The target is phosphoribosyl-ATP pyrophosphatase.

Target sequence: MGERTANVEPRPVGPVLEELAATIAGRWDADPEASYTVRLLKGPEDRVLKKVCEEAVEVALASKDGDHDHVRYEAADLVYHLMVCLERQGVSLEELAGELAARFK

Starting nanobody, numbered sequentially along the chain: EVQLVESGGGLVQPGGSLRLSCVGSGRIFRYEIMGWYRQAPGQEPEFLARITHKGDTDYADSVKGRFTISRDLAKSTVYLQMDYLKPEDTAVYYCNAEDLFGFESAWGQGTQVTVSS

Here is the predicted structure of the unmutated complex.
């Protein structure tokens, strides 16, 4: 890879994820070749499914290395690809949150 | 605060080959995706190829099998190998960089490729 992971300032989780979800959803109307996100949304389903699995493995490897910043970096990649996968399936961020919240009891 | 500089364009005969380079400088490490587009006079820009920081590639159907994108992360450089060139490939070729999430992008100034006998 070669690119370095840098420290980032913490941000509110809700607004960041909502903005990312809106950005992903907005790409349905774009040219199929316009961006990486569009390629994942409109291209072969296995492409995004493989990325979810790959990024999950990268998070696990970074965790075994004890590399805090690398875990954060790979976790962001995993969350992004998972959210693209959810968008393809029509599962909203609100539905995901509802599923999680139902278990808080 | 990022600069992209293309090189390697020129005049080539039909059936020939050309290799374009794009060198990134500045805060280029913030961009996970690099790619190539082209634009002929009077036409809309056309996506050609992209490559991610993990090495995943994506090609437009019009160039699949003839063009190959690659990168050297240590040199912050992306390449476009163009084989079996046709007159229709004549255009200005642009290097592009974007972040994985699609919030920001940067463009080079372009390099001319002319395919003519």
């Amino acid at each position: 890879m070669g690119e370095r992971t840098a420290n980032v300032e913490p941000r509110p989780v809700g607004p960041v994820l909502e903005e990312l979800a809106a950005t992903i959803a907005g790409r349905w109307d774009a040219d199929p070749e316009a961006s990486y996100t569009v390629r994942l949304l409109k291209g072969p389903e296995d492409r995004v499914l493989k990325k979810v699995c790959e990024e999950a493995v990268e998070v696990a490897l970074a965790s075994k290395d004890g590399d805090h910043d690398h875990v954060r970096y790979e976790a962001a990649d995993l969350v992004y690809h998972l959210m693209v996968c959810l968008e393809r399936q029509g599962v909203s961020l609100e539905e995901l949150a509802g599923e999680l919240a139902a278990r808080f009891k | 605060e990022v600069q992209l500089v293309e090189s390697g364009g020129g005049l080539v005969q039909p059936g020939g080959s050309l290799r374009l380079s794009c060198v990134g400088s500045g805060r280029i490490f913030r961009y996970e995706i690099m790619g190539w587009y082209r634009q002929a006079p009077g036409q809309e820009p056309e996506f050609l190829a992209r490559i991610t920081h993990k090495g995943d590639t994506d090609y437009a159907d019009s160039v699949k099998g003839r063009f190959t994108i690659s990168r050297d992360l240590a040199k912050s450089t992306v390449y476009l190998q163009m084989d079996y060139l046709k007159p229709e490939d004549t255009a200005v070729y642009y290097c592009n960089a974007e972040d994985l999430f699609g919030f920001e992008s940067a463009w080079g100034q372009g390099t001319q490729v002319t395919v003519s006998s």

Every structure and outcome here is a computed prediction, and no binding has been measured.

The first round makes the substitution Phe103Thr in the binder's CDR3, and predicted binding is stronger than for the starting design. The phenylalanine rests against target Thr23, whereas threonine only grazes Thr23 and Arg27. Elsewhere, binder Phe29 gains contact with target Arg4, and binder His53 loses a hydrogen bond to target Tyr73. Shedding a bulky ring may let the binder settle differently. This variant becomes the working design.

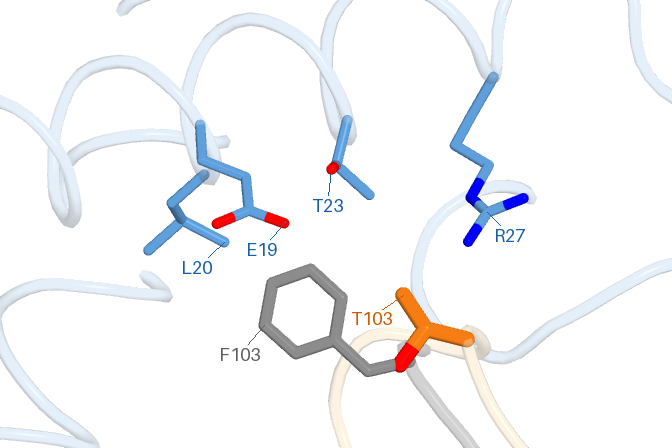
Phe103Thr near target Glu19, Leu20, Thr23 and Arg27, with the old side chain gray, the new one orange and target residues blue. The close-ups each come from a single predicted structure, whose polar contacts are dashed; only those that persist from model to model count as bonds in the text.

Next comes Phe101Ser, also in CDR3, and the variant is predicted to bind less strongly than the working design. Serine keeps the backbone hydrogen bond to target Arg27 but gives up the ring's packing against Leu20 and Tyr80. A new backbone hydrogen bond from binder Leu100 to target Tyr80 apparently cannot make up for it.

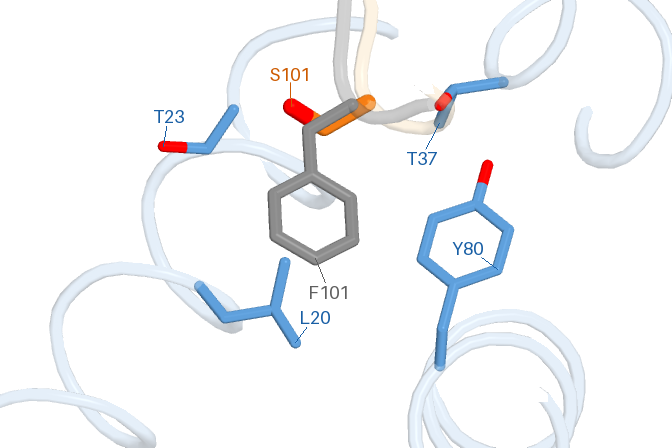
Phe101Ser with target Leu20, Thr23, Thr37 and Tyr80.

Modelled engagement of the target wanes with Thr103Gln. The longer side chain turns a glancing contact into a hydrogen bond with target Thr23, and binder Glu98 now meets target Ser35. These gains do not explain the decline, and threonine stays.

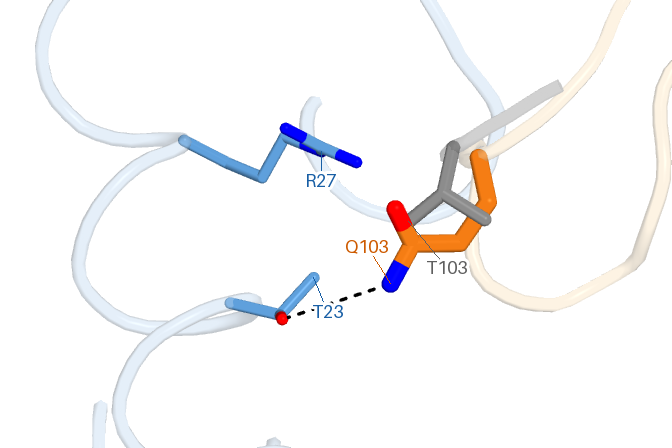
Thr103Gln with target Thr23 and Arg27.

With Ile33Met in CDR1, predicted binding is far stronger than for the working design. Both side chains lie against target Tyr36, but the surroundings shift. Binder Phe47 gains contact with target Ala34. Binder Arg50 moves its hydrogen bond from the backbone of target Glu33 to that of Ala34, leaves Ser35 and approaches the like-charged Arg39. Flexible, unbranched methionine may allow a better fit against this target loop. The working design now carries Met33 and Thr103.

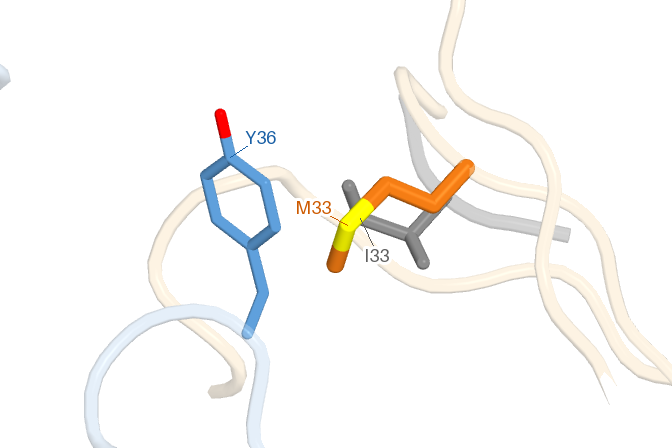
Ile33Met with target Tyr36.

The following round tests Phe29Asn in CDR1, and the variant is expected to bind much less strongly. Asparagine keeps both the contact and the backbone hydrogen bond with target Arg4, but loses Glu3. The small amide probably covers this helical patch less well than a phenyl ring.

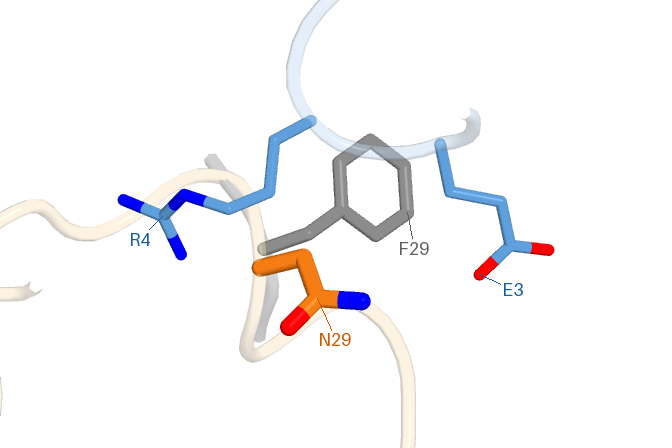
Phe29Asn with target Glu3 and Arg4.

Predicted engagement falls sharply with Leu100Val in CDR3. Leucine nestles against target Tyr36 and Tyr80, while the valine variant cannot be placed reliably on the target. Valine is also hydrophobic, but is shorter and branches nearer the backbone, so reach and shape seem to matter.

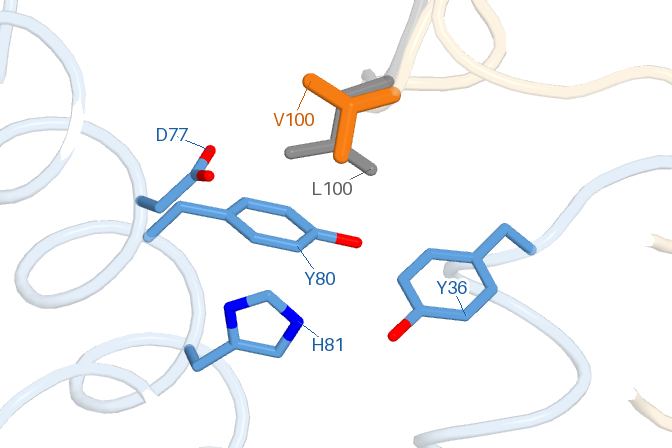
Leu100Val with target Tyr36, Asp77, Tyr80 and His81.

With Gly102Arg in CDR3, computed binding is far weaker. Glycine makes a backbone hydrogen bond to target Arg27, and the variant has no dependable binding geometry. Arginine could crowd the site, repel Arg27 or disfavor a backbone shape that glycine permits.

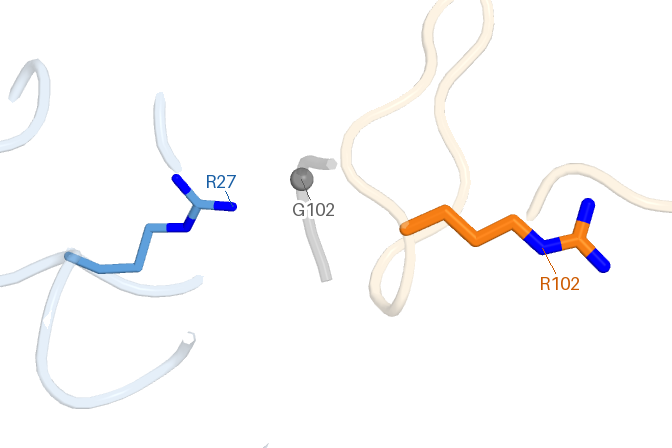
Gly102Arg laid onto the earlier design's pose, with target Arg27.

Leu100Ser is assessed next, and is predicted to bind much less strongly than the working design. Its placement on the target is uncertain. Small, polar serine presumably cannot supply the hydrophobic surface that leucine offers target Tyr36 and Tyr80.

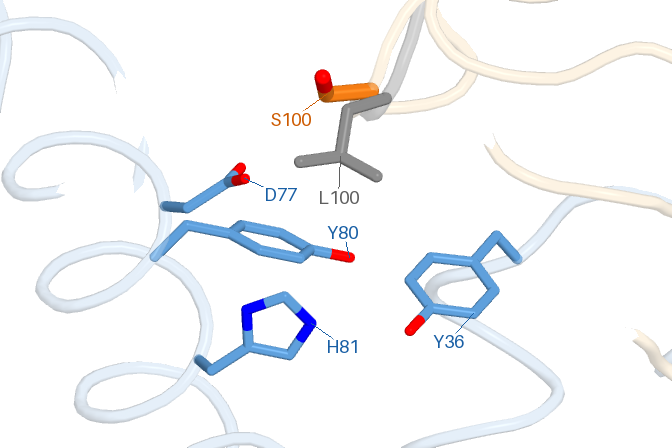
Leu100Ser with target Tyr36, Asp77, Tyr80 and His81.

Modelled engagement persists essentially unchanged with Phe101Tyr. Tyrosine preserves the packing against target Leu20 and Tyr80 and the backbone hydrogen bond to Arg27. Its hydroxyl seems to be tolerated without adding anything, so the working design keeps phenylalanine.

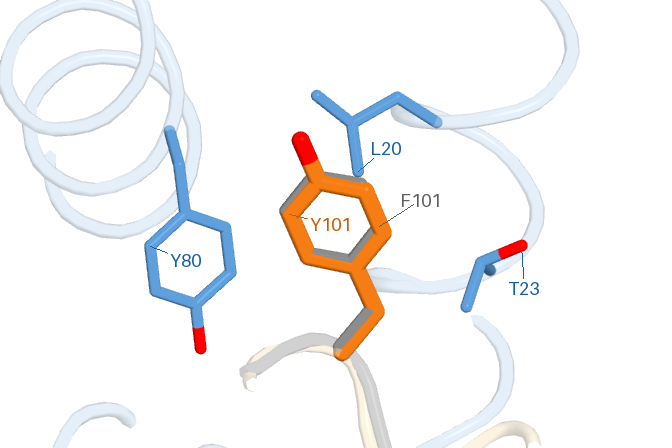
Phe101Tyr with target Leu20, Thr23 and Tyr80.

With Phe101Asn in place, predicted binding is far weaker, and no trustworthy complex emerges. A polar amide is probably a poor substitute for the ring against target Leu20 and Tyr80, though this does not explain why serine costs less.

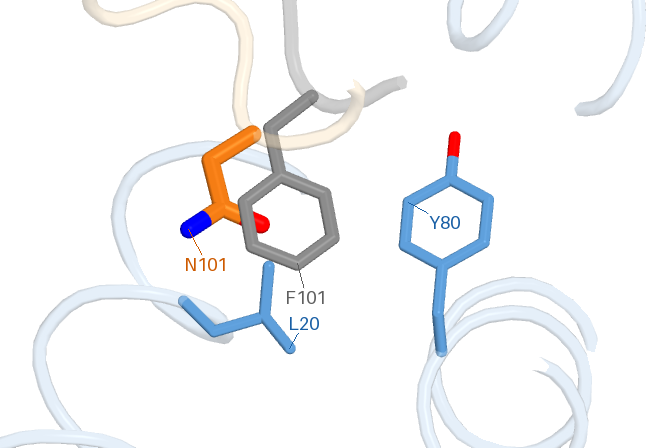
Phe101Asn with target Leu20 and Tyr80.

The next round tries Tyr59Asp in CDR2, and the variant is expected to bind less strongly. The backbone hydrogen bond to target Arg39 fades to a marginal contact, and binder Phe29 loses touch with target Glu3. Since the lost bond comes from the backbone, the tyrosine side chain may help indirectly by holding the chain in position.

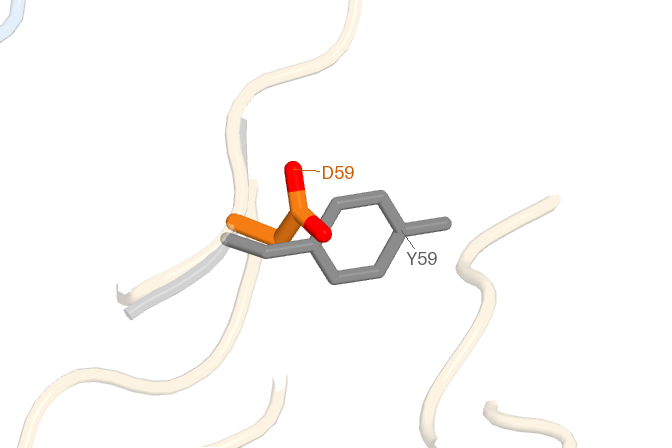
Tyr59Asp, with no target residue close enough to be drawn.

Computed engagement drops steeply with Phe29Trp. Tryptophan retains phenylalanine's contacts with target Glu3 and Arg4, but binder Asp61 loses its backbone hydrogen bond to target Glu33. The larger ring may nudge the whole binder, although the contacts hardly account for so large a decline.

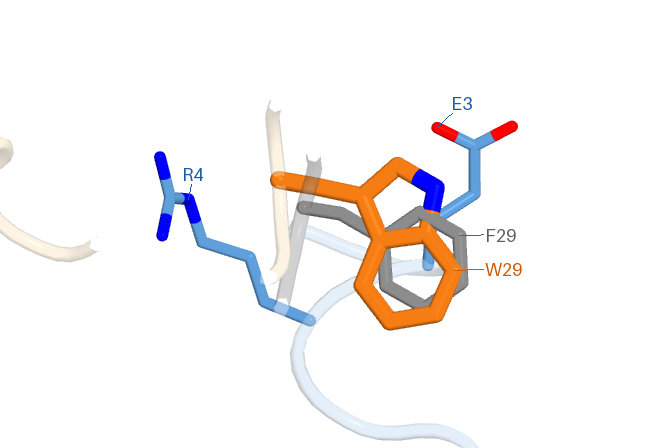
Phe29Trp with target Glu3 and Arg4.

With Thr103Gln, now tried alongside Met33, predicted binding is far weaker than for the working design. This time glutamine, like threonine, only skims target Thr23 and Arg27. Binder His53 regains its hydrogen bond to target Tyr73, while binder Asp61 loses its bond to target Glu33. That exchange offers no clear explanation, but glutamine fares worse in both backgrounds.

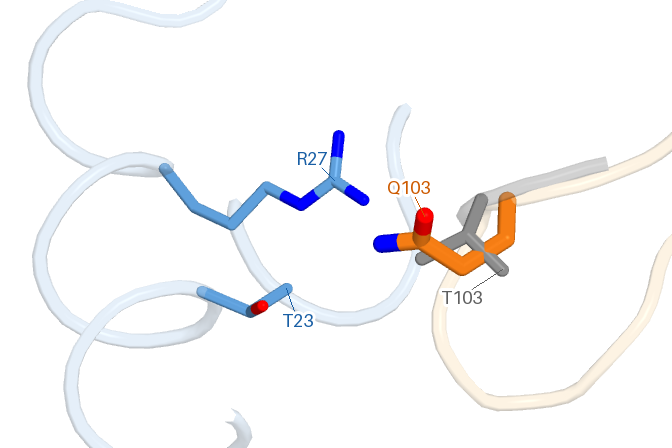
Thr103Gln with target Thr23 and Arg27.

The Arg50His variant, altered in CDR2, is modelled to bind much less strongly. Arginine lies along target Tyr36 and hydrogen bonds to the backbone of Ala34, whereas histidine leaves the binding arrangement unresolved. The shorter side chain probably cannot do both jobs.

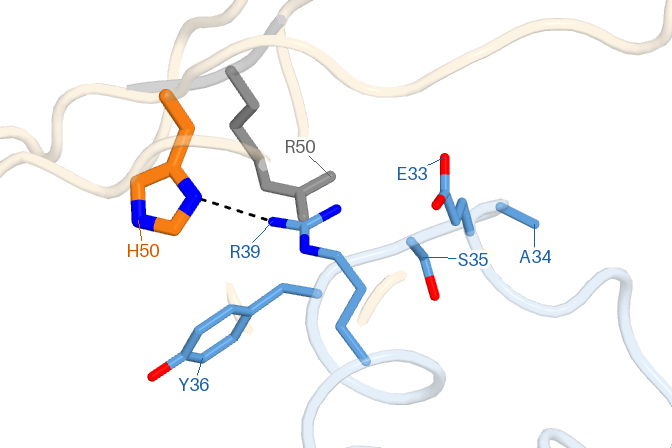
Arg50His with target Glu33, Ala34, Ser35, Tyr36 and Arg39.

Predicted engagement wanes with His53Asn in CDR2. Histidine sits against target Tyr73 and hydrogen bonds to Asp77, while asparagine merely brushes Arg4 and Tyr73. Binder Phe29 also loses its packing with target Arg4. The site appears to suit a ring that can both pack and form a hydrogen bond.

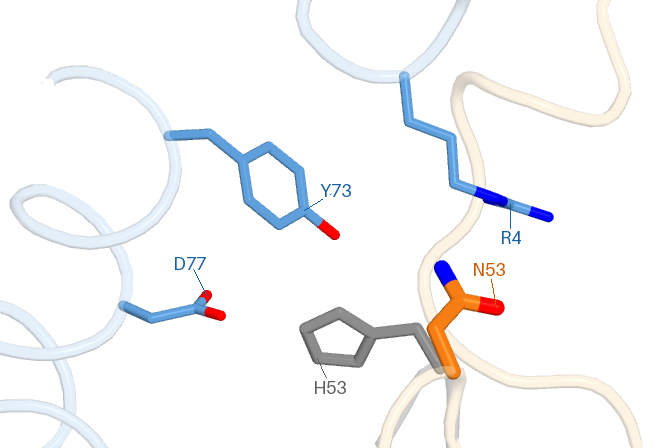
His53Asn with target Arg4, Tyr73 and Asp77.

With Phe101Trp in place, expected binding is far weaker. The contacts with target Leu20, Tyr80 and Arg27 survive, but binder Phe29 and Tyr31 lose their backbone hydrogen bonds to target Arg4. An oversized ring in CDR3 may shift the binder enough to loosen CDR1.

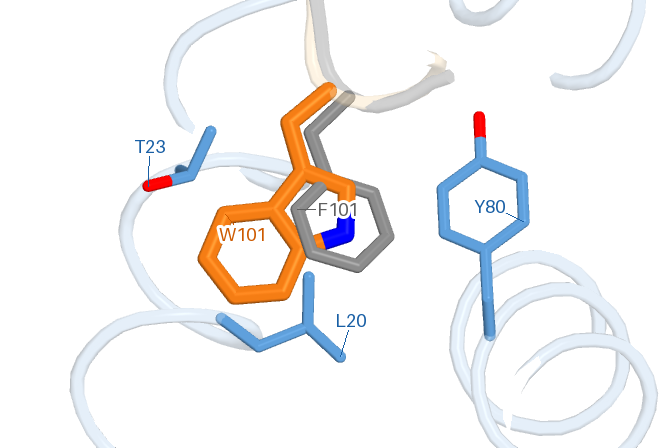
Phe101Trp with target Leu20, Thr23 and Tyr80.

Lys54Arg in CDR2 is tested next, and is predicted to bind about as strongly as the working design. Arginine keeps lysine's salt bridges with target Glu55, Glu74 and Asp77, adds one with Glu54, and leans against Glu54 and Glu58. It also nears the positive target Lys51, which may offset those gains. Lysine is retained.

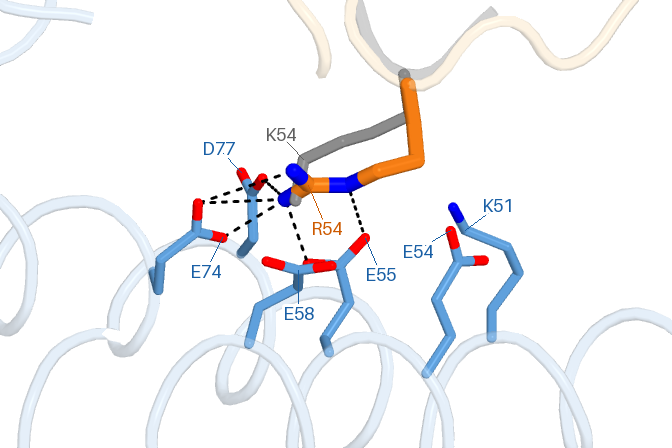
Lys54Arg with target Lys51, Glu54, Glu55, Glu58, Glu74 and Asp77.

Modelled engagement declines sharply with Arg50Val, and the binder's position becomes uncertain. Valine would remove the like-charge pairing with target Arg39, but its side chain cannot hydrogen bond to target Ala34 and has little reach toward Tyr36. As with histidine, arginine's contacts seem worth more than any relief from repulsion.

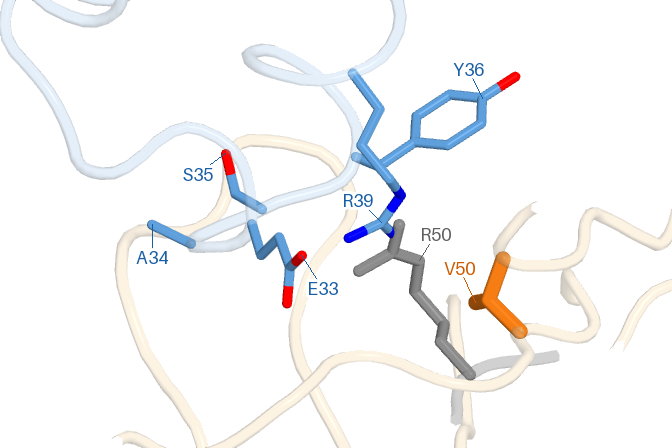
Arg50Val with target Glu33, Ala34, Ser35, Tyr36 and Arg39.

With Phe101Leu in place, predicted binding is far weaker, and the complex cannot be modelled with confidence. Hydrophobicity alone appears insufficient against target Leu20 and Tyr80, where a flat ring may fit better. Why leucine fares worse than serine is unclear.

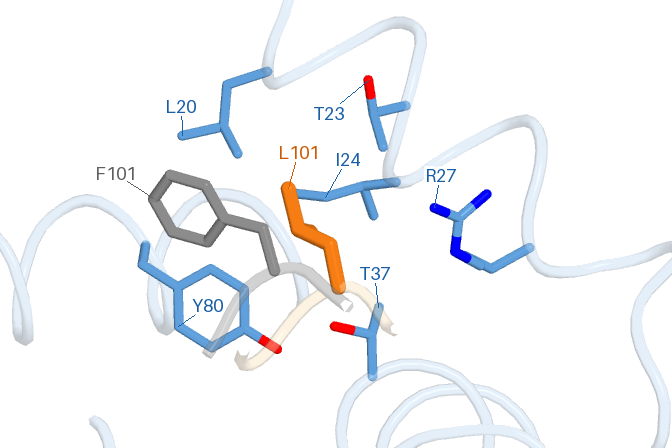
Phe101Leu with target Leu20, Thr23, Ile24, Arg27, Thr37 and Tyr80.

The best design overall carries Ile33Met and Phe103Thr. It is predicted to bind far more strongly than the starting nanobody, and its interface is modelled with confidence.

Final sequence: EVQLVESGGGLVQPGGSLRLSCVGSGRIFRYEMMGWYRQAPGQEPEFLARITHKGDTDYADSVKGRFTISRDLAKSTVYLQMDYLKPEDTAVYYCNAEDLFGTESAWGQGTQVTVSS

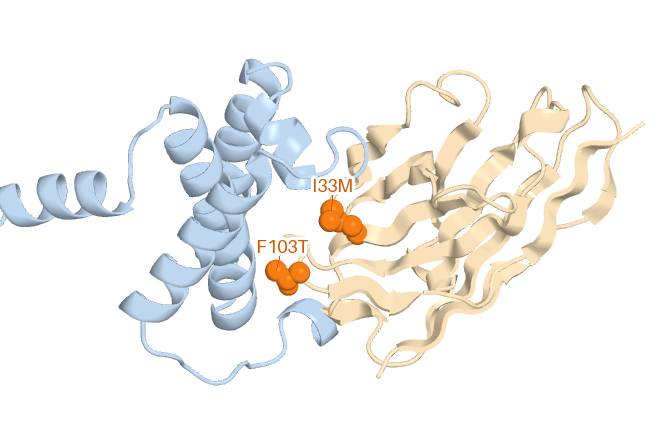
The whole final complex, with the target pale blue, the binder pale orange and the side chains that differ from the start as orange spheres.

The predictions favor a binder with closely fitted side chains against the target's Tyr36, Tyr80 and Leu20. That means methionine at binder position 33, leucine at 100, and phenylalanine or tyrosine at 101. Nearby, they favor keeping glycine at 102, beside target Arg27, and the small threonine at 103 over phenylalanine or glutamine.

Across the rest of the binder, they favor Phe29 against target Glu3 and Arg4, Arg50 reaching target Ala34 and Tyr36, His53 meeting target Tyr73 and Asp77, and Tyr59 with its backbone bonded to target Arg39. Either lysine or arginine at binder position 54 suits the acidic cluster of target Glu55, Glu74 and Asp77. Binder Asp56 and Asp58, left untested, form salt bridges on the target with Lys51 and with Arg39 and Arg47, respectively.

The changes to avoid, by these predictions, are shorter side chains at binder positions 29, 50, 53 and 100, nonaromatic residues at 101, aspartate at 59, tryptophan at 29 or 101, and arginine at 102. On this target, the right size and shape appear to matter more than an added contact.